The target was a surface antigen domain-containing protein from Hyphomicrobiales.

Target sequence: MEEMVDRSIVTNSIAPAKPATPAEAPDQTSDRNMVRNAVSAADLHAAAEQPTAWANTDTGATGVITAIKEVRAGDVICRQFQTSRQRFDGVALYNGEACTKGQGEWTLTRFNEGS

Starting minibinder sequence: QSLREKLLEFRFRAGEKFSPEDTSFLKELYEKNRREMEEVRSPEERRRLRRRLAEEYIDAGDEFVRKAGGKNGDREAGALAAFLYLRAYFFLHP

The two are predicted to dock like this:
């Protein structure tokens, strides 16, 4: 049985104790990866009953993704979204975009704090 | 009001920083619960613990909402409630 909160925290970080979030960039980079994975995995047609949410057990951050809009330009598919990013010291709102050329590899092309 | 409804109602309390006291409270609760989950060895005990922890987080979130005088009173209390409700969600939906 998978324990998202327990096992993920234990199995991943070799140096989890060092940065108790002293710098924004490393934690934000890690959180961006979690958001990208959640956005790419979202089932836009079947997800009416479940919030699209993410958690990063390495940083302790969580969030709820809303307003996912899929757009297509040729071979490129992009998902534009809004997500909260809830950390222990506060909550912020982010706007972003993740794109793929249909090969299952998604790239986060935009992730900016603010409205 | 279900947990899903609570999550949807409070998910956009953005732009709020928590006091040092509330930040410490959330960190200590998270670390305590991590240790509790690490000590459980059977799937059945783990499922029971997840449910109990979810209830604890929901109750804490409800308390912050009550202290704020309702849903739209104190912006920090609403953001704290959202944090706690989302954690409860992940205990129930790993």
């Amino acid at each position: 049985m998978e324990e998202m909160v327990d096992r993920s925290i234990v199995t991943n970080s070799i140096a989890p104790a060092k940065p108790a979030t002293p710098a924004e960039a490393p934690d934000q980079t890690s959180d961006r990866n979690m958001v990208r994975n959640a956005v790419s995995a979202a089932d836009l047609h079947a997800a009416a009953e479940q919030p699209t949410a993410w958690a990063n057990t390495d940083t302790g951050a969580t969030g709820v993704i809303t307003a996912i809009k899929e757009v297509r330009a040729g071979d490129v598919i992009c998902r534009q979204f809004q997500t909260s990013r809830q950390r222990f010291d506060g909550v912020a709102l982010y706007n972003g975009e993740a794109c793929t050329k249909g090969q299952g590899e998604w790239t986060l092309t935009r992730f900016n704090e603010g409205s | 009001q279900s947990l899903r409804e609570k999550l949807l109602e409070f998910r956009f309390r953005a732009g709020e920083k928590f006091s040092p006291e509330d930040t410490s409270f959330l960190k200590e609760l998270y670390e305590k619960n991590r240790r509790e989950m690490e000590e459980v060895r059977s799937p059945e005990e783990r499922r029971r613990l997840r449910r109990r922890l979810a209830e604890e987080y929901i109750d804490a979130g409800d308390e912050f909402v009550r202290k704020a005088g309702g849903k739209n009173g104190d912006r920090e209390a609403g953001a704290l409630a959202a944090f706690l409700y989302l954690r409860a969600y992940f205990f129930l939906h790993p």

All structures and binding effects described here were predicted by computation, and none was measured experimentally.

The first candidate changed binder Thr23 to Phe. The threonine, in helix 2, had rested against target Phe88 and Asp89 and hydrogen-bonded to the Phe88 backbone. The variant was predicted to engage the target far less strongly than the parent sequence, here the starting design. No reliable bound structure emerged. Phenylalanine lacks the hydroxyl and was probably too bulky for the site.

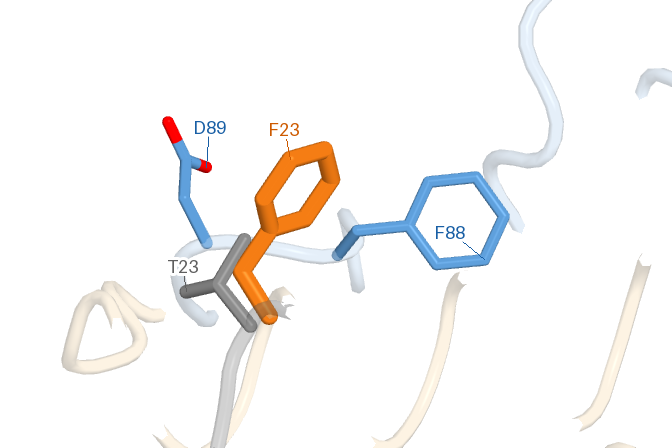
Thr23 to Phe overlaid on the earlier pose near target Phe88 and Asp89, with the old side chain gray, the new one orange and target residues blue. Only one of the repeated predictions is pictured each time, with dashes for its possible hydrogen bonds; the text goes by what most predictions agree on, which may be fewer bonds.

Binder Arg87, in helix 4, hydrogen-bonded to the backbone of target Gly60 and lay against Thr62. Mutating Arg87 to Leu brought a steep decline in predicted binding, and the binder could not be placed with confidence. Leucine has neither the reach nor a side-chain donor for that bond, which may explain the loss.

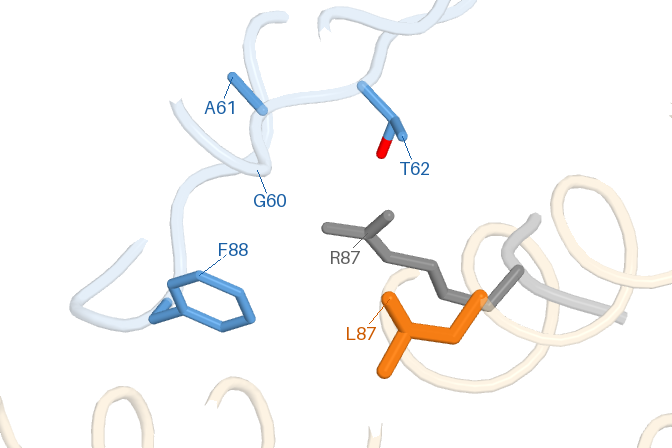
Arg87 to Leu overlaid on the earlier pose, with target Gly60, Thr62 and Phe88.

The next mutation was Phe12 to His, at a binder loop position touching target Thr66. This candidate was predicted to bind better and became the parent sequence. Histidine kept the Thr66 contact, while binder Leu7 now met target Pro51, and binder Ala14 and Ala79 met target Val91. A smaller, more polar ring may have suited the threonine and let neighbouring residues settle closer.

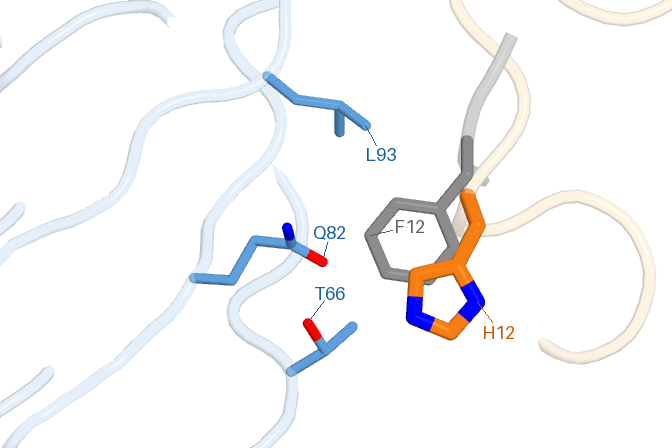
Phe12 to His, with target Thr66, Gln82 and Leu93.

Binder Leu86, in helix 4, sat against target Thr62, Gly63, Val64 and Gln86. The Leu86 to Tyr variant engaged the modelled target much less strongly than the parent sequence. The ring left Thr62 and Gly63 for target Ser84 and Val91, and binder helix 1 lost several contacts. New hydrogen bonds elsewhere did not compensate. The ring probably could not fit where leucine had.

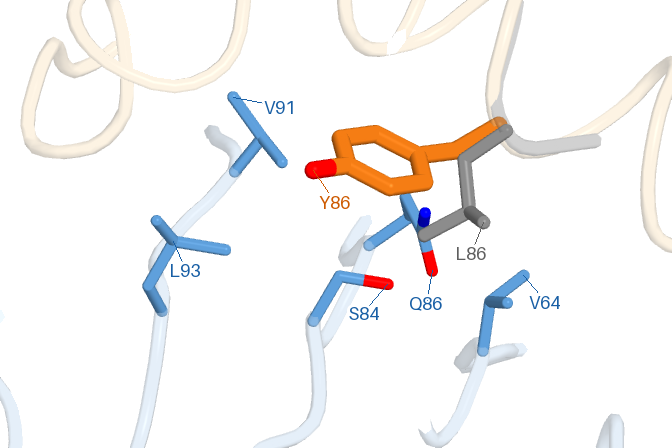
Leu86 to Tyr, with the old binder overlaid on the new pose beside target Val64, Ser84, Gln86 and Val91.

Binder Phe83, also in helix 4, lay along target Gln86, Arg87 and Phe88. Introducing Phe83 to Tyr lowered predicted binding. Tyrosine kept the same partners, although binder Arg4 lost its hydrogen bond to the backbone of target Glu49. The local contacts did not explain the decline, but the added hydroxyl may have been costly to bury.

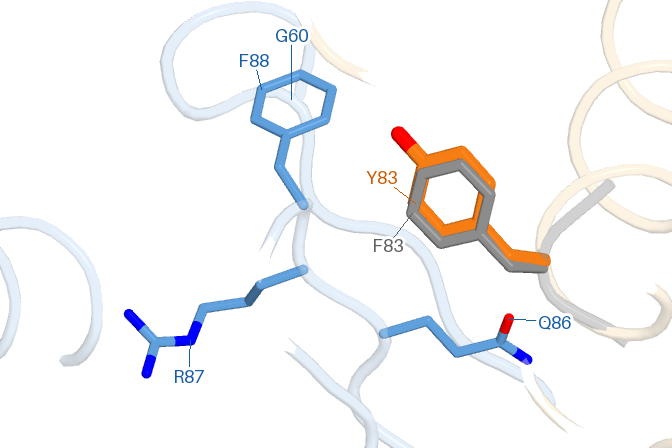
Phe83 to Tyr, with target Gln86, Arg87 and Phe88.

Arg13 to Asp reversed the charge of a binder loop residue that only grazed target Val91. Predicted binding was about the same, and the parent sequence was retained. Aspartate just brushed target Leu93, and elsewhere a backbone hydrogen bond appeared while some packing was lost. Charge at this peripheral position seemed to matter little.

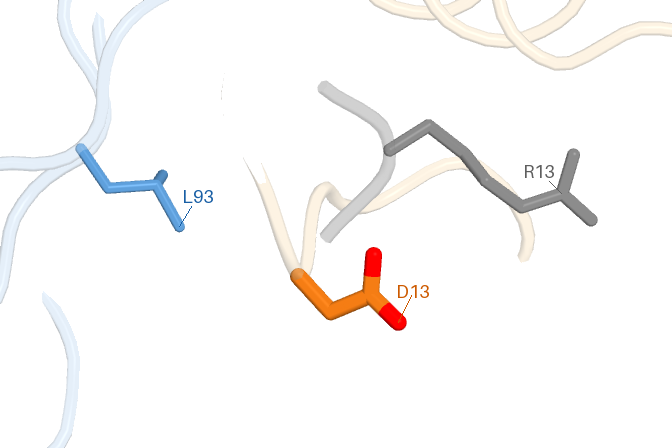
Arg13 to Asp, with the old binder overlaid on the new pose near target Leu93.

Binder Lys27, in helix 2, leaned on target Phe88. The Lys27 to Val candidate was predicted to engage the target far more weakly than the parent sequence and yielded no dependable pose. Lysine's long, flexible chain can lie across an aromatic ring, and valine was probably too short and stiff to replace it.

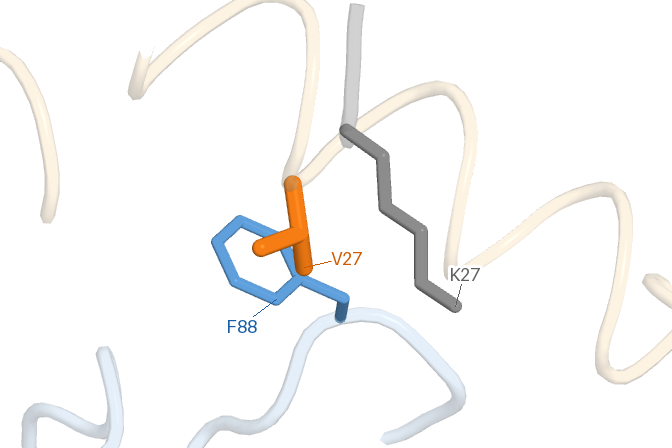
Lys27 to Val overlaid on the earlier pose beside target Phe88.

Binder Phe18, in a loop, covered target Phe88, Asp89, Gly90 and Val91 and made a backbone-to-backbone hydrogen bond with Asp89. Changing Phe18 to Tyr produced a decline in computed binding. The hydrogen bond survived, but residue 18 lost touch with Val91, as did binder Ala14 and Ala79. The hydroxyl may have disturbed the close fit around this valine.

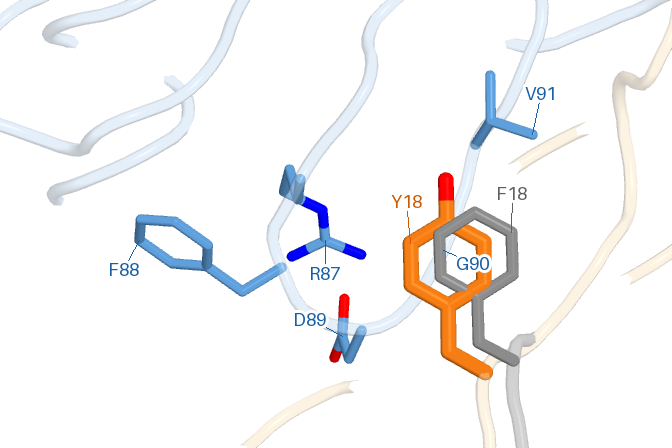
Phe18 to Tyr, with target Phe88, Asp89, Gly90 and Val91.

Phe90 to Asn replaced a ring in binder helix 4 that rested on target Ala53, Trp54, Ala55 and Thr62. This candidate was expected to bind far worse. Asparagine hydrogen-bonded to the backbones of target Trp54 and Gly63, but kept only the Thr62 packing, and the binder shifted. Polar bonds apparently could not replace a broad nonpolar face on this strand.

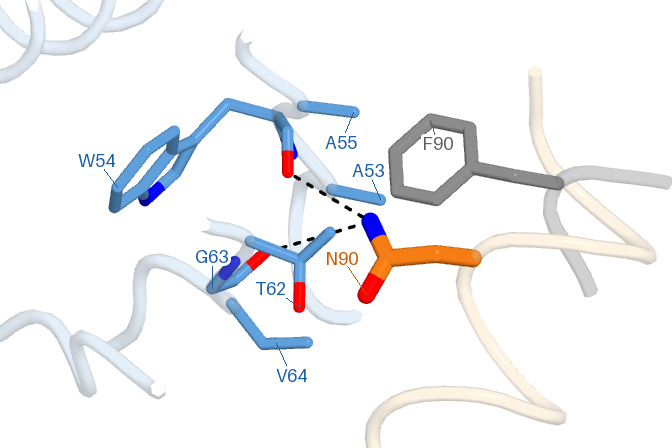
Phe90 to Asn, with target Ala53, Trp54, Ala55, Thr62 and Gly63.

Another candidate mutated the same binder residue, Phe90, to Tyr, adding a hydroxyl to the ring over that patch. Its predicted engagement was much weaker than that of the parent sequence. Tyrosine touched target Ala53 and Ala55 but no longer Trp54 or Thr62. The site thus appeared to need phenylalanine's particular fit, beyond simply an aromatic ring.

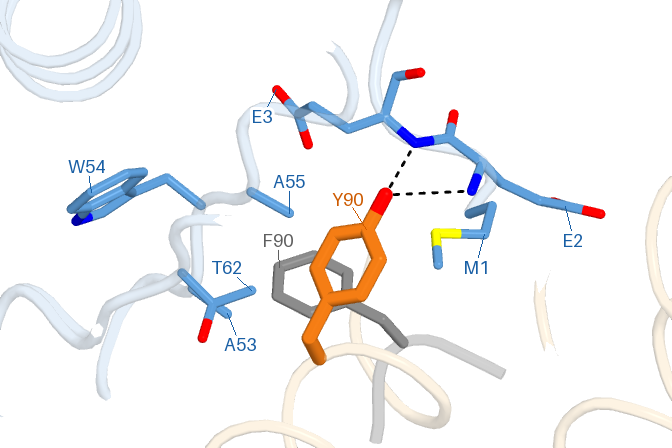
Phe90 to Tyr, with target Ala53, Trp54, Ala55 and Thr62.

Lys27 to Ile placed a hydrophobic side chain at the binder position that lay against target Phe88. The result was a large drop in predicted binding, with no trustworthy complex. Isoleucine, like valine, branches next to the backbone and is uncharged, so lysine's reach, flexibility or charge probably mattered more than added hydrophobicity.

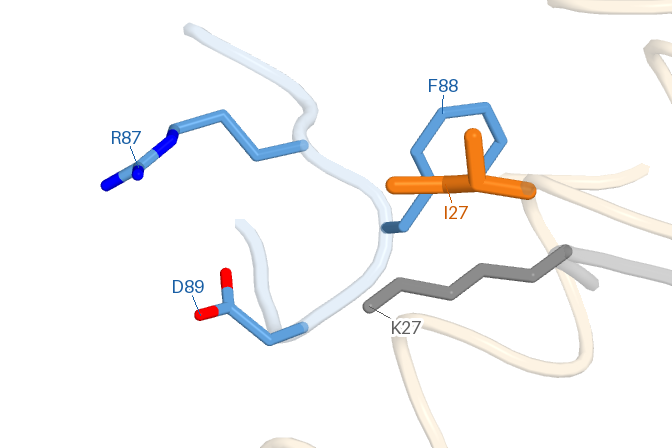
Lys27 to Ile overlaid on the earlier pose, with target Arg87, Phe88 and Asp89.

Binder Arg4, in helix 1, hydrogen-bonded to the backbone of target Glu49. The Arg4 to His candidate was predicted to bind better and became the parent sequence, with His12 retained. His4 gave up the bond and only skimmed target Glu49, Gln50 and Pro51. Binder Ala82 gained a backbone hydrogen bond to target Gln86, while binder Ala14 lost some packing. These contacts did not clearly account for the gain, but the arginine's bond appeared dispensable.

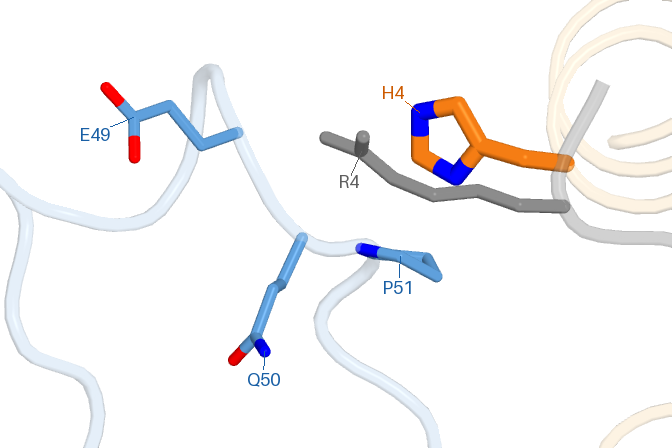
Arg4 to His, with target Glu49, Gln50 and Pro51.

Arg13 to Trp put a large ring at the binder loop position that skirted target Val91. The variant was predicted to engage the target less strongly than the parent sequence. Tryptophan made almost no contact itself, yet the pose moved: binder Phe10 came onto target Val64, Thr66 and Ser84, and binder Arg11 left Val64. Since aspartate had been tolerated, the ring's bulk may have reshaped the loop.

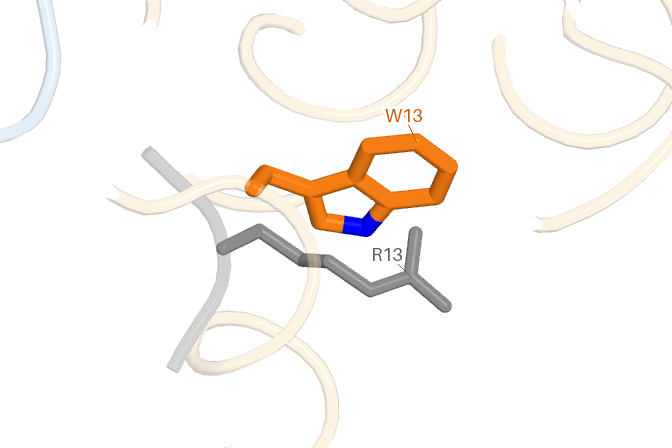
Arg13 to Trp, with the old binder overlaid on the new pose and no target residue near enough to draw.

Thr23 to Met altered the binder residue that both touched target Phe88 and Asp89 and bonded to the Phe88 backbone. The mutation reduced predicted binding. Methionine preserved the packing but could not make the hydrogen bond. Its flexibility probably made it easier to accommodate than phenylalanine, though packing alone seemed insufficient.

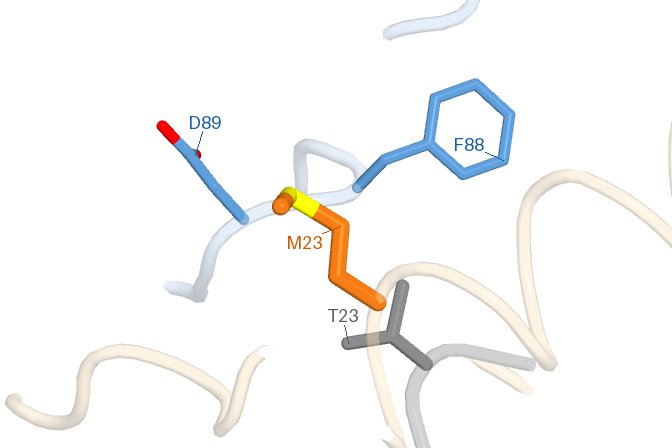
Thr23 to Met, with target Phe88 and Asp89.

Arg87 to Lys kept a positive charge at the binder position contacting target Gly60 and Thr62. This candidate was predicted to bind worse. Lysine retained both the Gly60 backbone bond and the Thr62 contact, but binder Leu26 came away from target Phe88. The milder loss than with leucine suggested that a long donor helped, and that arginine's broad, flat tip fitted best.

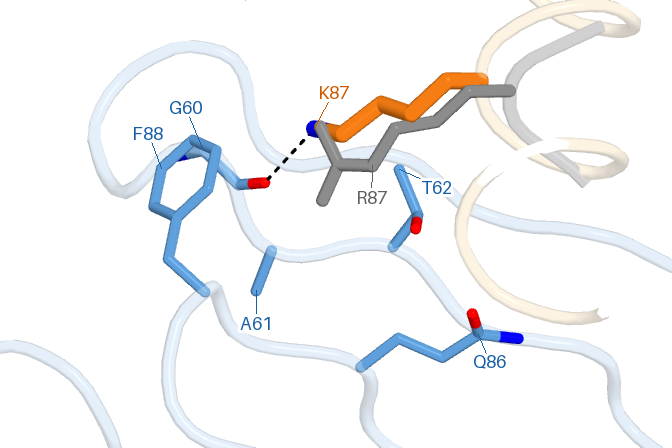
Arg87 to Lys, with target Gly60, Thr62 and Phe88.

Phe18 to Tyr was also tested in the parent sequence carrying His4, where the binder's phenylalanine still spanned target Phe88 to Val91. Modelled engagement was far weaker than that of the parent sequence. The binder moved, and tyrosine touched only target Gly90, losing the backbone bond to Asp89. The hydroxyl therefore seemed poorly accommodated in both backgrounds.

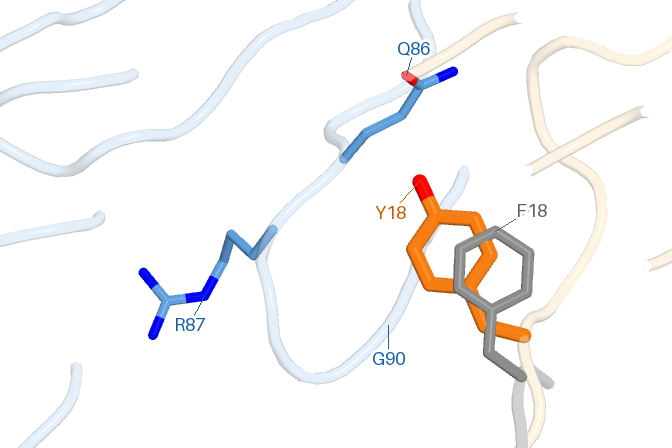
Phe18 to Tyr, with the old binder overlaid on the new pose near target Gln86, Arg87 and Gly90.

Thr23 to Ser removed a methyl group from the binder residue nestled against target Phe88 and Asp89. Predicted binding fell sharply. Serine kept the hydrogen bond to the Phe88 backbone but lost the packing, the reverse of methionine. The position apparently needed both of threonine's features, a hydroxyl and a small nonpolar surface.

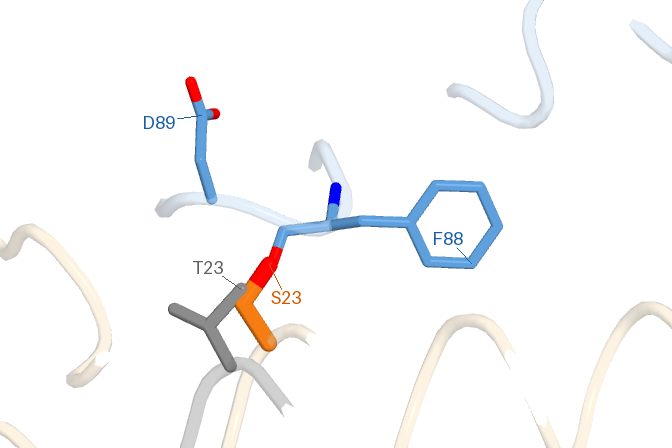
Thr23 to Ser, with target Phe88 and Asp89.

Leu86 to Phe enlarged the binder side chain seated on target Thr62, Gly63, Val64 and Gln86. The candidate was predicted to bind much worse. Like tyrosine, phenylalanine left Thr62 and Gly63 for target Ser84 and Val91, and binder Arg11 lost target Val64 and Thr66. With no hydroxyl present, the ring itself was the likely problem.

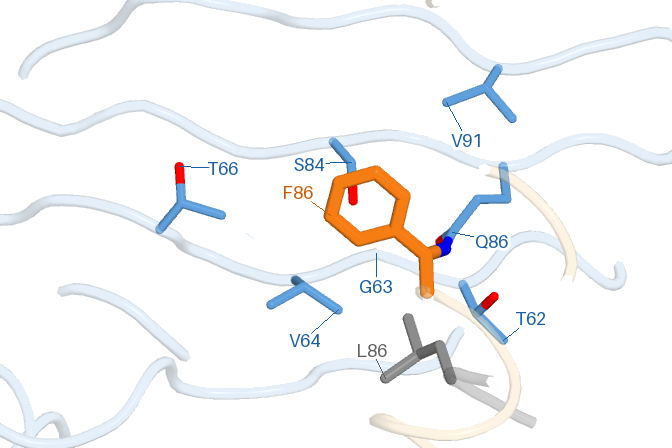
Leu86 to Phe, with target Thr62, Gly63, Val64, Ser84 and Val91.

Binder Leu26, in helix 2, also pressed against target Phe88. The Leu26 to Trp variant was predicted to engage the target far less strongly than the parent sequence, and no convincing bound arrangement was found. Tryptophan probably overcrowded the binder side chains surrounding that ring.

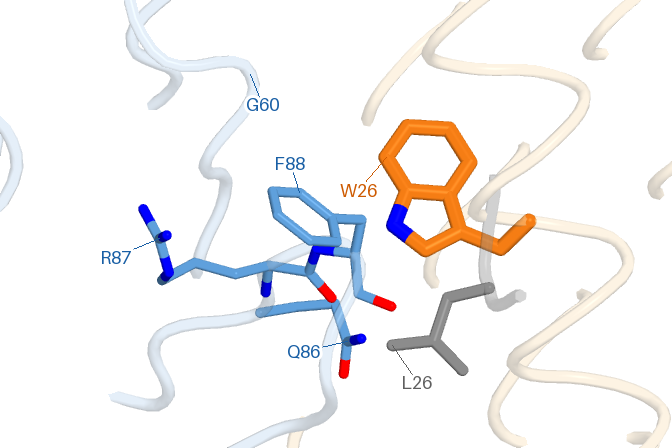
Leu26 to Trp overlaid on the earlier pose, with target Gln86, Arg87 and Phe88.

The best design overall carried Phe12 to His and Arg4 to His. It had a confidently modelled interface and was predicted to bind far better than the starting design.

Final minibinder sequence: QSLHEKLLEFRHRAGEKFSPEDTSFLKELYEKNRREMEEVRSPEERRRLRRRLAEEYIDAGDEFVRKAGGKNGDREAGALAAFLYLRAYFFLHP

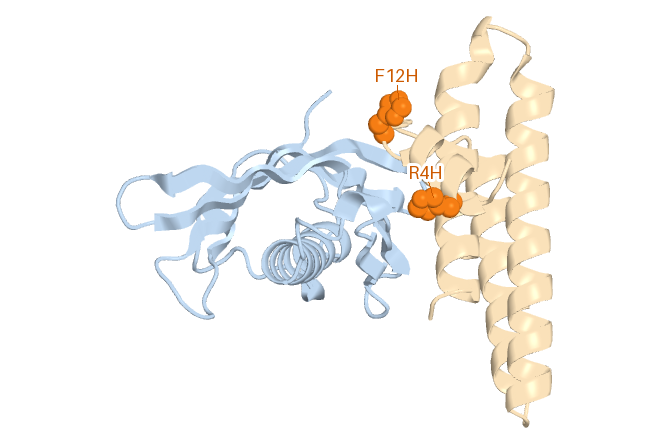
The final complex, with the target pale blue, the binder pale orange and side chains that differ from the start shown as orange spheres.

The predictions favored a close-fitting cradle around target Phe88, built from binder Phe18, Thr23, Leu26, Lys27, Tyr30 and Phe83. They favored plain phenylalanine at 18 and 83, threonine's hydroxyl and methyl together at 23, leucine over tryptophan at 26, and a long, flexible lysine at 27. Along the target's strands, they favored binder Leu86 on Thr62 to Val64, binder Arg87 reaching the Gly60 backbone, and binder Phe90 on Ala53 to Ala55. The best model also paired the backbones of binder Gly15 and Phe18 with target Val91 and Asp89, respectively.

Predicted gains came at the margins, from histidine at binder positions 4 and 12, and position 13 tolerated a charge reversal. The changes to avoid, by these predictions, were large rings at binder positions 13, 23, 26 and 86, tyrosine at 18, 83 and 90, valine or isoleucine at 27, replacing Arg87 with leucine or lysine, and giving up packing at 23 or 90 for a small polar side chain.